The target is the bacterial ribonuclease VapC.

Target sequence: MIFIDTSAFLAIENRRDAYHKQALAYRDTILQSGLGLITTDYVLDESYTIIRLRAGHAVAVQFGEDIRASRIIQIEYMTSELLEEAWRIFKSFADKEFSFTDCTSFALMEYLHIDTAFTFDGHFSQYGKFIVRP

Starting nanobody (VHH), numbered sequentially along the chain: QVQLQESGGGLVQPGGSLRLSCIASGRISDIYTMGWFRQVPGKERTFVSGIIWDDGDTYYVNSVKGRFTISRDRAKNTVYLQMNSLKPEDTAVYYCAAITGLLGRVYWGQGTQVTVSS

In silico complex, binder last:
Amino acid sequence: MIFIDTSAFLAIENRRDAYHKQALAYRDTILQSGLGLITTDYVLDESYTIIRLRAGHAVAVQFGEDIRASRIIQIEYMTSELLEEAWRIFKSFADKEFSFTDCTSFALMEYLHIDTAFTFDGHFSQYGKFIVRP
Amino acid sequence: QVQLQESGGGLVQPGGSLRLSCIASGRISDIYTMGWFRQVPGKERTFVSGIIWDDGDTYYVNSVKGRFTISRDRAKNTVYLQMNSLKPEDTAVYYCAAITGLLGRVYWGQGTQVTVSS
Repeated sequence: MIFIDTSAFLAIENRRDAYHKQALAYRDTILQSGLGLITTDYVLDESYTIIRLRAGHAVAVQFGEDIRASRIIQIEYMTSELLEEAWRIFKSFADKEFSFTDCTSFALMEYLHIDTAFTFDGHFSQYGKFIVRP
Repeated sequence: QVQLQESGGGLVQPGGSLRLSCIASGRISDIYTMGWFRQVPGKERTFVSGIIWDDGDTYYVNSVKGRFTISRDRAKNTVYLQMNSLKPEDTAVYYCAAITGLLGRVYWGQGTQVTVSS
């Protein structure tokens, strides 16, 4: 399983994203490998909001329909336990600019022993526990 | 619902060229990207090149940039891979792929053998 975050979704969705081609190439590598993708409801919330603001309601709805129809993406919903761990992480890194959504992603990845993130967000590298791809 | 048929493989000398073709049929309206993958026996299938179907924009693995060119003919529902300056390490079975939506389903062709040998 590979974790996918907001920055990767945005790169895939927007043809004008600076990382669009890199994101498609890595997506294609994952698809052929038989590895699944995992994300969270918090990541999707952030993704829908940003896509709606940048590209409009219709584009955001189509993105959501694609995610819901996908057979390769697993969506994990935040539990109270995971949110408490995310809060602990959020408090622990005063010197980093981690969003709370980043912290929920880190908490889930540690909980499920997922070591690799599909992301263009430097925060996943800064956390220091994960392999960042591409 | 998408059927893919590759052709154009064969035996070629190092430095030579081949052109692969892949014809798509069936429910093709949902295709977002098409591309080529390759597989050496005993190893996993690896990405080679892709093309965004509606605008023709292309992307490549670094090892083939400048040597391979992916293109498409929308009227024939066909994607091509022009392979120039072929090396022995390019020897593999080449598979056509079609990907529906942004993170949708992958459909595969049967593969075509490319052999680069002196």

Every structure and every effect on binding described here is a computer prediction, not a measurement.

## Step 1: Y59I

The mutation Y59I, in the binder's CDR2, gives a far poorer predicted binder than the starting design. The original tyrosine lies against K21, L24 and A25 on a target helix and forms a hydrogen bond with D28 on the same helix. With isoleucine, the model cannot place the nanobody with confidence, so there are no new contacts to compare.

Isoleucine keeps hydrophobic character but is shorter, branches close to the backbone and has no hydroxyl. It probably cannot both cover the helix surface and satisfy D28. The starting design remains the template, the best design so far and the one on which the next mutation is made.

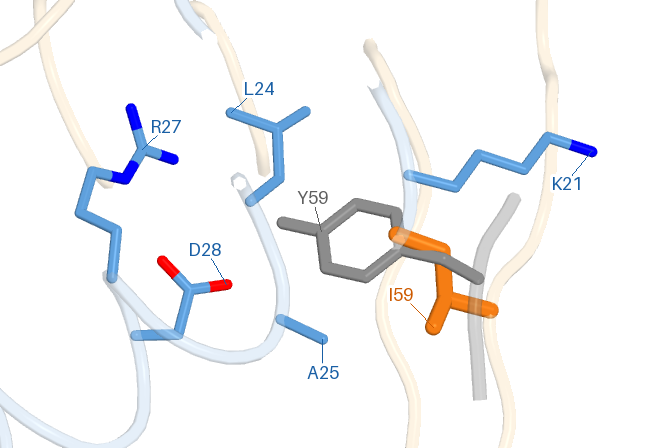
Y59I is shown beside target residues K21, L24, A25, R27 and D28, with the old side chain in gray, the new one in orange and the target's residues in blue. Dashes in these pictures mark polar contacts in a single prediction; only those that persist from model to model count as bonds in the text.

## Step 2: G101D

Placing G101D in CDR3 makes the nanobody a much poorer predicted binder. The glycine only grazes the target's R27, and the aspartate variant has no reliable docked position.

An acid near an arginine may look attractive, but a glycine with few contacts is not necessarily free space. Glycine fits tight gaps and adopts backbone angles that other residues resist, and either property could matter here. The template keeps G101.

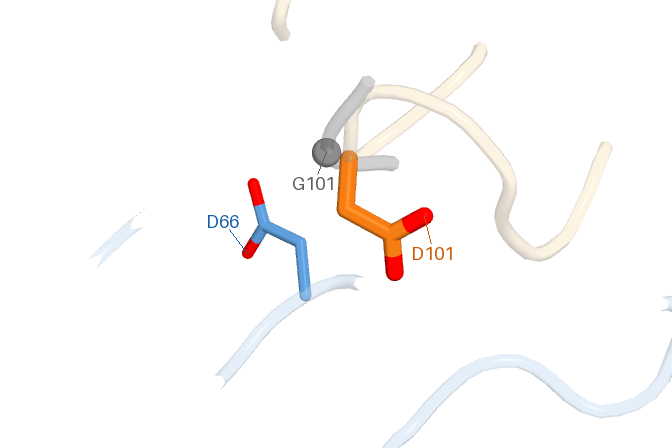
G101D is shown with target residue D66.

## Step 3: I52M and G104D

Together, I52M in CDR2 and G104D in CDR3 produce a far poorer predicted binder. In the template, I52 rests on the target's L24 and G104 makes only faint contact with L31. The double mutant yields no trustworthy complex.

Methionine replaces a compact hydrophobic side chain with a longer, more flexible one, while aspartate adds bulk and charge near a leucine. Either could be harmful, and this step cannot separate them. Neither is kept.

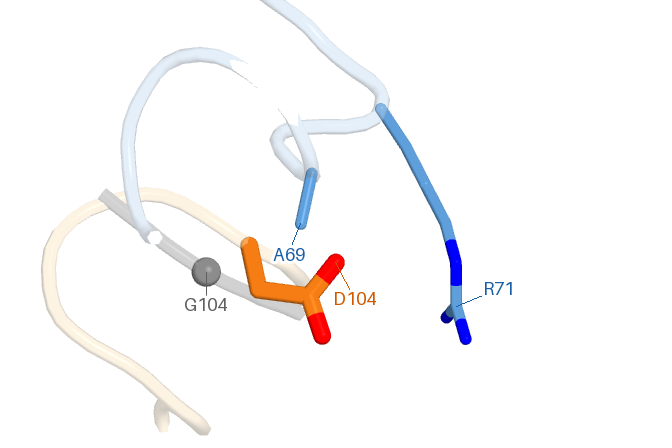
G104D is shown with target residues A69 and R71.

## Step 4: D55E and Y59E

The CDR2 pair D55E and Y59E is a much poorer predicted binder than the template. The binder's D55 normally lies against R15, in a target loop, and forms a salt bridge with it, while Y59 covers the helix and bonds to D28. After the two mutations, the binding arrangement is uncertain.

D55E preserves the charge and lengthens the side chain by one carbon. Y59E is more drastic, removing the ring and putting a negative charge near the acidic D28. Step 1 makes position 59 the likelier cause, although D55E is not tested alone. The template is unchanged.

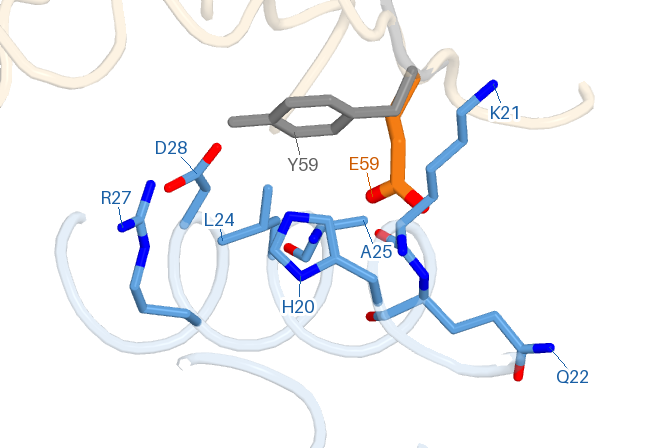
Y59E, with the variant laid onto the earlier design's pose, is shown among target residues H20, K21, Q22, L24, A25, R27 and D28.

## Step 5: G101Y

With G101Y in CDR3, the design is a poorer predicted binder. The glycine's light touch on the target's R27 gives way to a complex that cannot be modelled convincingly.

The setback is smaller than with aspartate, but an acidic and an aromatic side chain have now both fared worse than glycine. Charge alone therefore seems insufficient as an explanation, and limited room or a need for glycine's backbone freedom would fit both results. G101 stays.

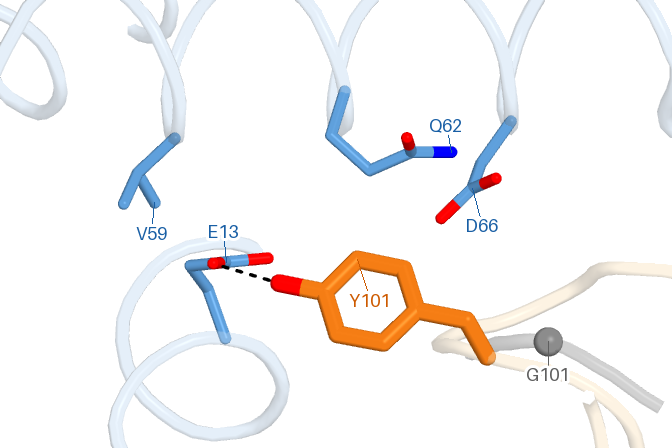
G101Y is shown with target residues E13, V59, Q62 and D66.

## Step 6: L103F

A better predicted binder results from L103F in CDR3. The leucine contacts the target's F9, R27 and I73, and its backbone forms a hydrogen bond with S70. Phenylalanine retains all of these and also reaches I4, I12, L37 and I67. Elsewhere, the binder's I99 gains contact with D28, and L102 loses contact with I12.

The newly reached side chains are all hydrophobic. This suggests a nonpolar pocket that leucine only partly fills and that a broad aromatic ring fills more completely. L103F becomes part of the template.

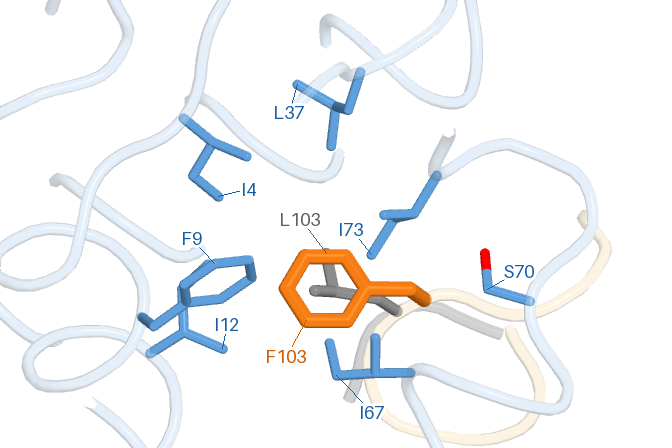
L103F is shown among target residues I4, F9, I12, L37, I67, S70 and I73.

## Step 7: Y59L and V106I

Combining Y59L in CDR2 with V106I in CDR3 leaves a far poorer predicted binder than the new template. Beforehand, Y59 spans the target's K21, L24, A25 and D28, with its hydrogen bond to D28, and V106 sits against L31. Afterwards, no dependable pose emerges.

V106I adds only one carbon, whereas Y59L removes both ring and hydroxyl. The resemblance to step 1 points to the loss of tyrosine, though a contribution from V106I cannot be excluded. Both mutations are dropped.

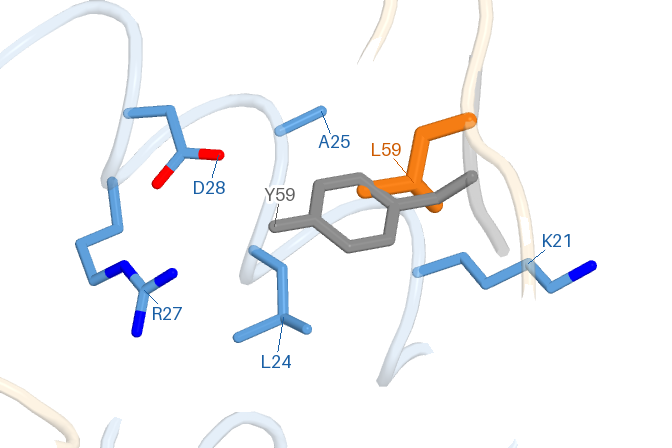
Y59L is shown with target residues K21, L24, A25, R27 and D28.

## Step 8: L102H

The CDR3 mutation L102H makes a poorer predicted binder. Leucine touches the target's D66 and forms a backbone hydrogen bond with R27. Histidine keeps both interactions and adds packing and a hydrogen bond with E13, while the neighbouring F103 of the binder loses contact with I4.

An extra hydrogen bond is not automatically a gain, because polar groups must give up water to form it. That cost, or a small shift of F103 in its pocket, may outweigh the new interaction. The template retains leucine.

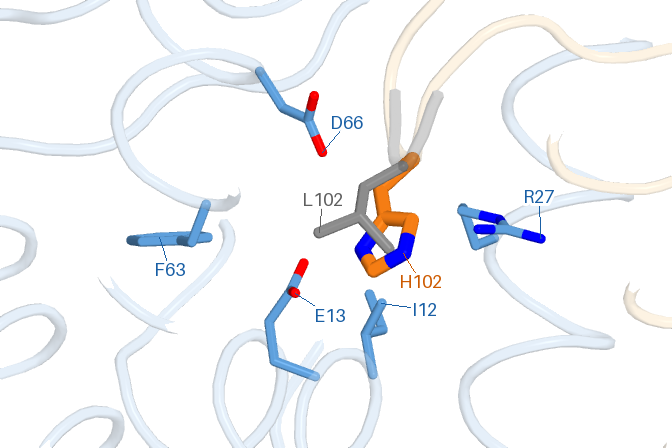
L102H is shown with target residues I12, E13, R27, F63 and D66.

## Step 9: F103P

F103P, in CDR3, turns the template into a much poorer predicted binder. Phenylalanine contacts the target's I4, F9, I12, R27, L37, I67 and I73, and bonds to S70 through its backbone. With proline, the model finds no convincing way to dock the nanobody.

Proline is too small to fill the same space, restricts the loop and has no backbone NH to donate. The order of phenylalanine, then leucine, then proline is consistent with a pocket that rewards hydrophobic bulk. F103 stays.

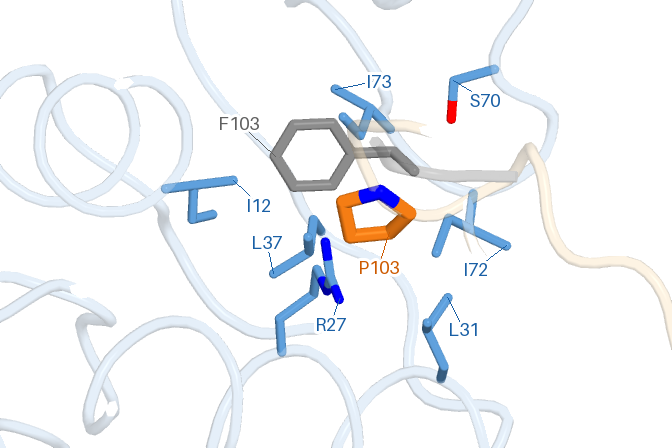
F103P is shown with target residues I12, R27, L31, L37, S70, I72 and I73.

## Step 10: V106M

The design carrying V106M in CDR3 is a better predicted binder. Valine contacts only the target's L31, whereas methionine contacts both L31 and the adjacent Q32.

A longer, unbranched side chain can bend along the helix surface, and the extra coverage plausibly accounts for the gain. The isoleucine of step 7 offers no clean comparison, since it came with a mutation of Y59. V106M joins L103F in the template.

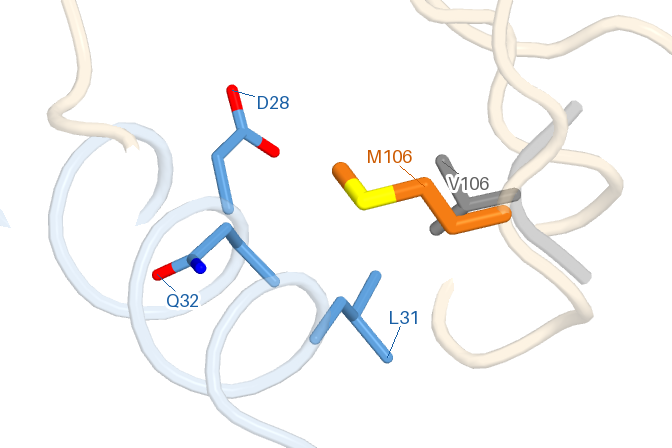
V106M is shown with target residues D28, L31 and Q32.

## Step 11: T100E and R105P

Introducing T100E and R105P into CDR3 yields a better predicted binder. Neither position makes a lasting contact with the target, before or after. The differences appear at the binder residues between them: L102 gains contact with E13, and F103 gains F63 and D66 while losing I4, L37 and its backbone hydrogen bond to S70.

This exchange of contacts does not clearly explain the improvement. Proline may stiffen the loop in a useful shape, and the more negative net charge may also matter, but neither mutation can be credited alone. Both enter the template.

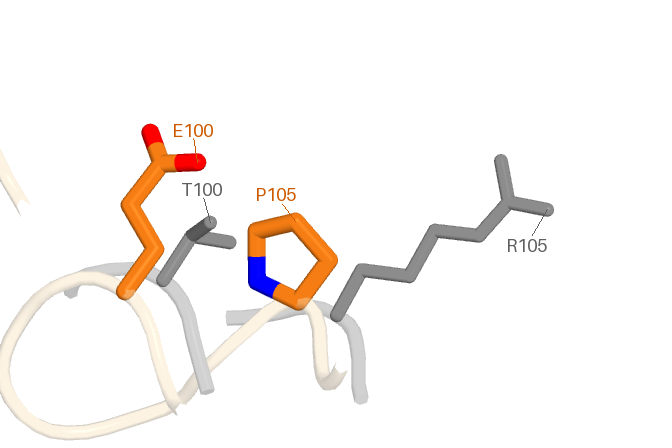
R105P and T100E are shown, with no target residue close enough to be drawn.

## Step 12: Y32H

With Y32H in CDR1, the design is neither a better nor a poorer predicted binder to any clear degree. The tyrosine merely brushes the target's R15, H20, L24 and R27, and histidine brushes only R27. The binder's I52 picks up contact with H20, while L102 loses E13.

Position 32 seems peripheral in this template, so a smaller ring costs little. With no clear gain, the mutation is not adopted.

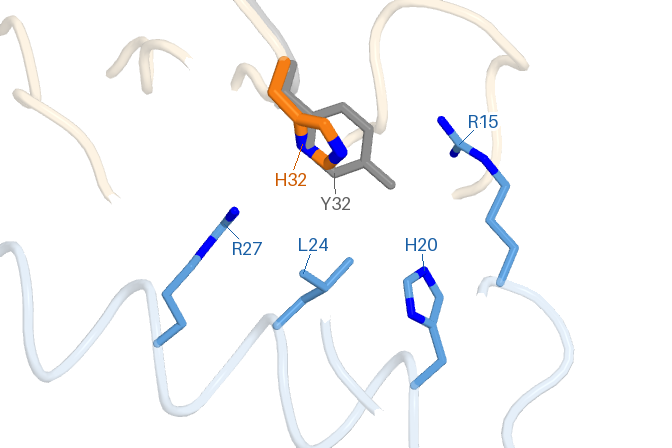
Y32H is shown with target residues R15, H20, L24 and R27.

## Step 13: Y32H and L102P

Pairing Y32H in CDR1 with L102P in CDR3 gives about as good a predicted binder as the template. Where tyrosine made only glancing contacts, H32 now forms a hydrogen bond with the target's R27. Proline at 102 keeps the backbone bond to R27 and the contact with D66, but gives up leucine's packing on I12 and E13. The binder's Y59 also gains a hydrogen bond to R27, and M106 reaches D28.

An unchanged outcome can mean two harmless mutations or effects that cancel. The mix of lost packing and new bonds would fit cancellation. The template stays as it is.

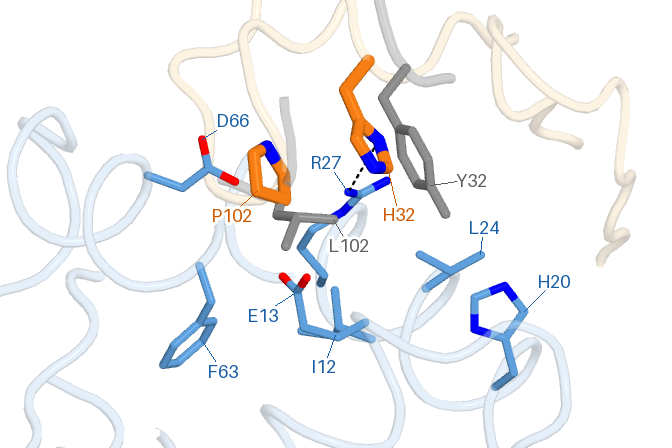
L102P and Y32H are shown with target residues I12, E13, H20, L24, R27, F63 and D66.

## Step 14: L102P

On its own, L102P gives a poorer predicted binder. Proline again holds on to the target's R27 and D66 and loses I12 and E13. M106 again reaches D28, but the additional hydrogen bonds to R27 seen in step 13 do not appear.

The comparison suggests that H32 offsets the cost of proline, despite offering no gain alone. Since histidine at 102 also fared worse, this position appears to prefer leucine's combination of reach and nonpolar surface. L102 is retained.

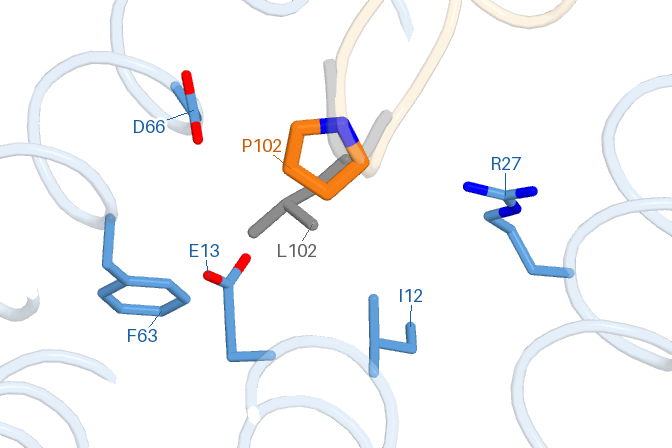
L102P is shown with target residues I12, E13, R27, F63 and D66.

## Step 15: D30G

D30G in CDR1 leaves an essentially equivalent predicted binder. Neither aspartate nor glycine touches the target consistently, and the only gain is a contact between the binder's Y32 and the target's L24.

Removing a charge and loosening the backbone seem to matter little at this position outside the interface. The mutation is not carried forward.

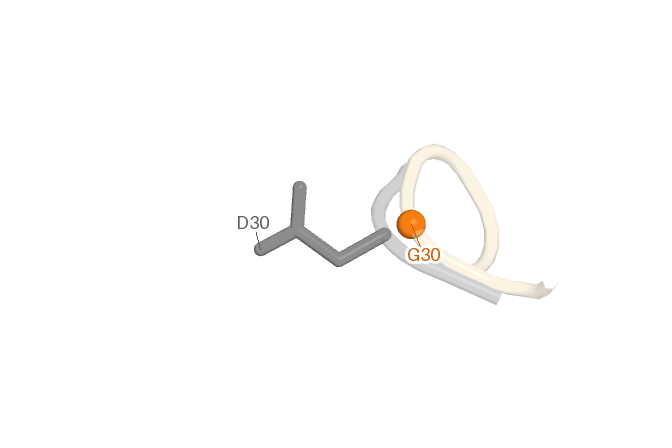
D30G is shown, with no target residue near enough to be drawn.

## Step 16: Y59F

The CDR2 mutation Y59F results in a poorer predicted binder. Phenylalanine still lies on the target's K21, L24 and A25, but loses both the packing and the hydrogen bond with D28. New contacts from the binder's Y32 to L24 and from M106 to D28 do not make up the difference.

Only the hydroxyl is removed, so this is the cleanest evidence that it contributes. The ring probably matters too, since phenylalanine preserves a well-defined complex and no variant with isoleucine, leucine or glutamate here does. Y59 stays.

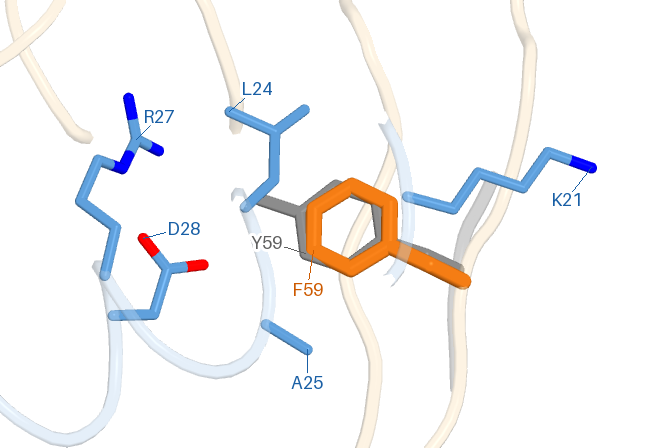
Y59F is shown with target residues K21, L24, A25, R27 and D28.

## Step 17: D55S and L102P

D55S in CDR2 together with L102P in CDR3 makes a poorer predicted binder. Serine barely reaches the target's R15, so aspartate's packing and salt bridge are lost, and proline once more gives up I12 and E13 while keeping R27 and D66. The binder's D57 forms a salt bridge with R15 instead, and Y59 gains a hydrogen bond to R27.

Because L102P is unfavorable alone, the outcome does not establish a cost for D55S, and D57 may partly cover its role. Neither mutation is kept.

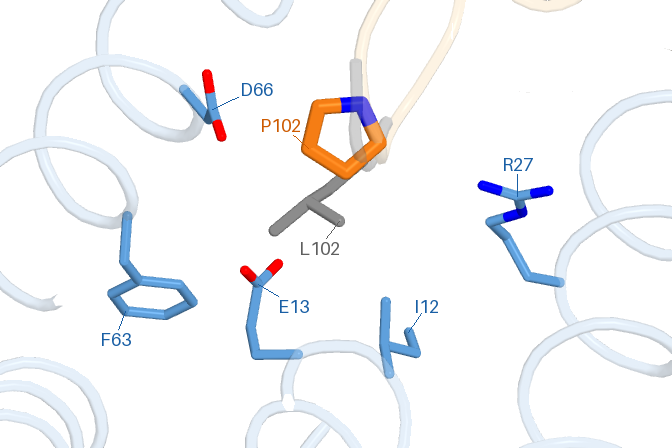
L102P is shown beside target residues I12, E13, R27, F63 and D66.

## What the target wants

The best design is the template from step 11, which carries T100E, L103F, R105P and V106M. It is a far better predicted binder than the starting nanobody, and its interface is modelled with confidence.

Final sequence: QVQLQESGGGLVQPGGSLRLSCIASGRISDIYTMGWFRQVPGKERTFVSGIIWDDGDTYYVNSVKGRFTISRDRAKNTVYLQMNSLKPEDTAVYYCAAIEGLFGPMYWGQGTQVTVSS

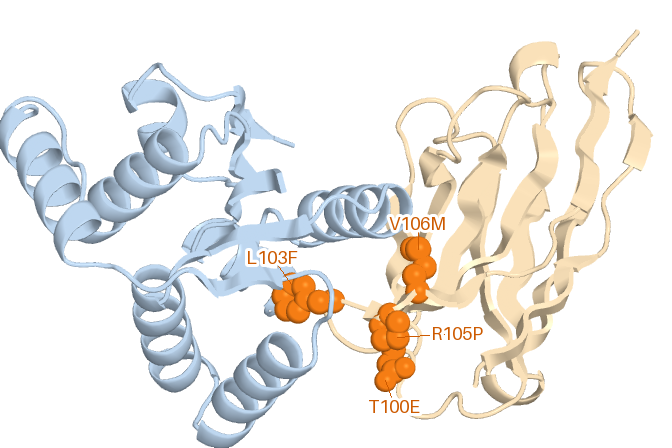
The whole final complex is shown with the target in pale blue, the binder in pale orange and the side chains that differ from the start as orange spheres.

The predictions favor a large aromatic residue at binder position 103, where phenylalanine sits among the target's F9, I12, F63, D66, I67 and I73. Beside it, they favor leucine at 102, packing on I12, E13 and D66 while its backbone bonds to R27.

Along the target helix from K21 to Q32, the preferred residues are tyrosine at 59, with a ring for the surface and a hydroxyl for D28, and methionine at 106, long enough to cover L31 and Q32. The binder's I52, I99 and framework residues F37, R45, F47 and W108 also pack on this helix. Polar support comes from T33 with the target's R27, the backbone of T58 with K21, and D55 with R15, although none of these supporting residues is tested alone.

Away from direct contact, the predictions favor E100 and P105 as a pair and tolerate glycine at 30 or histidine at 32. They argue against replacing Y59, adding a side chain at G101, putting proline at 103, or exchanging L102 for histidine or for proline alone.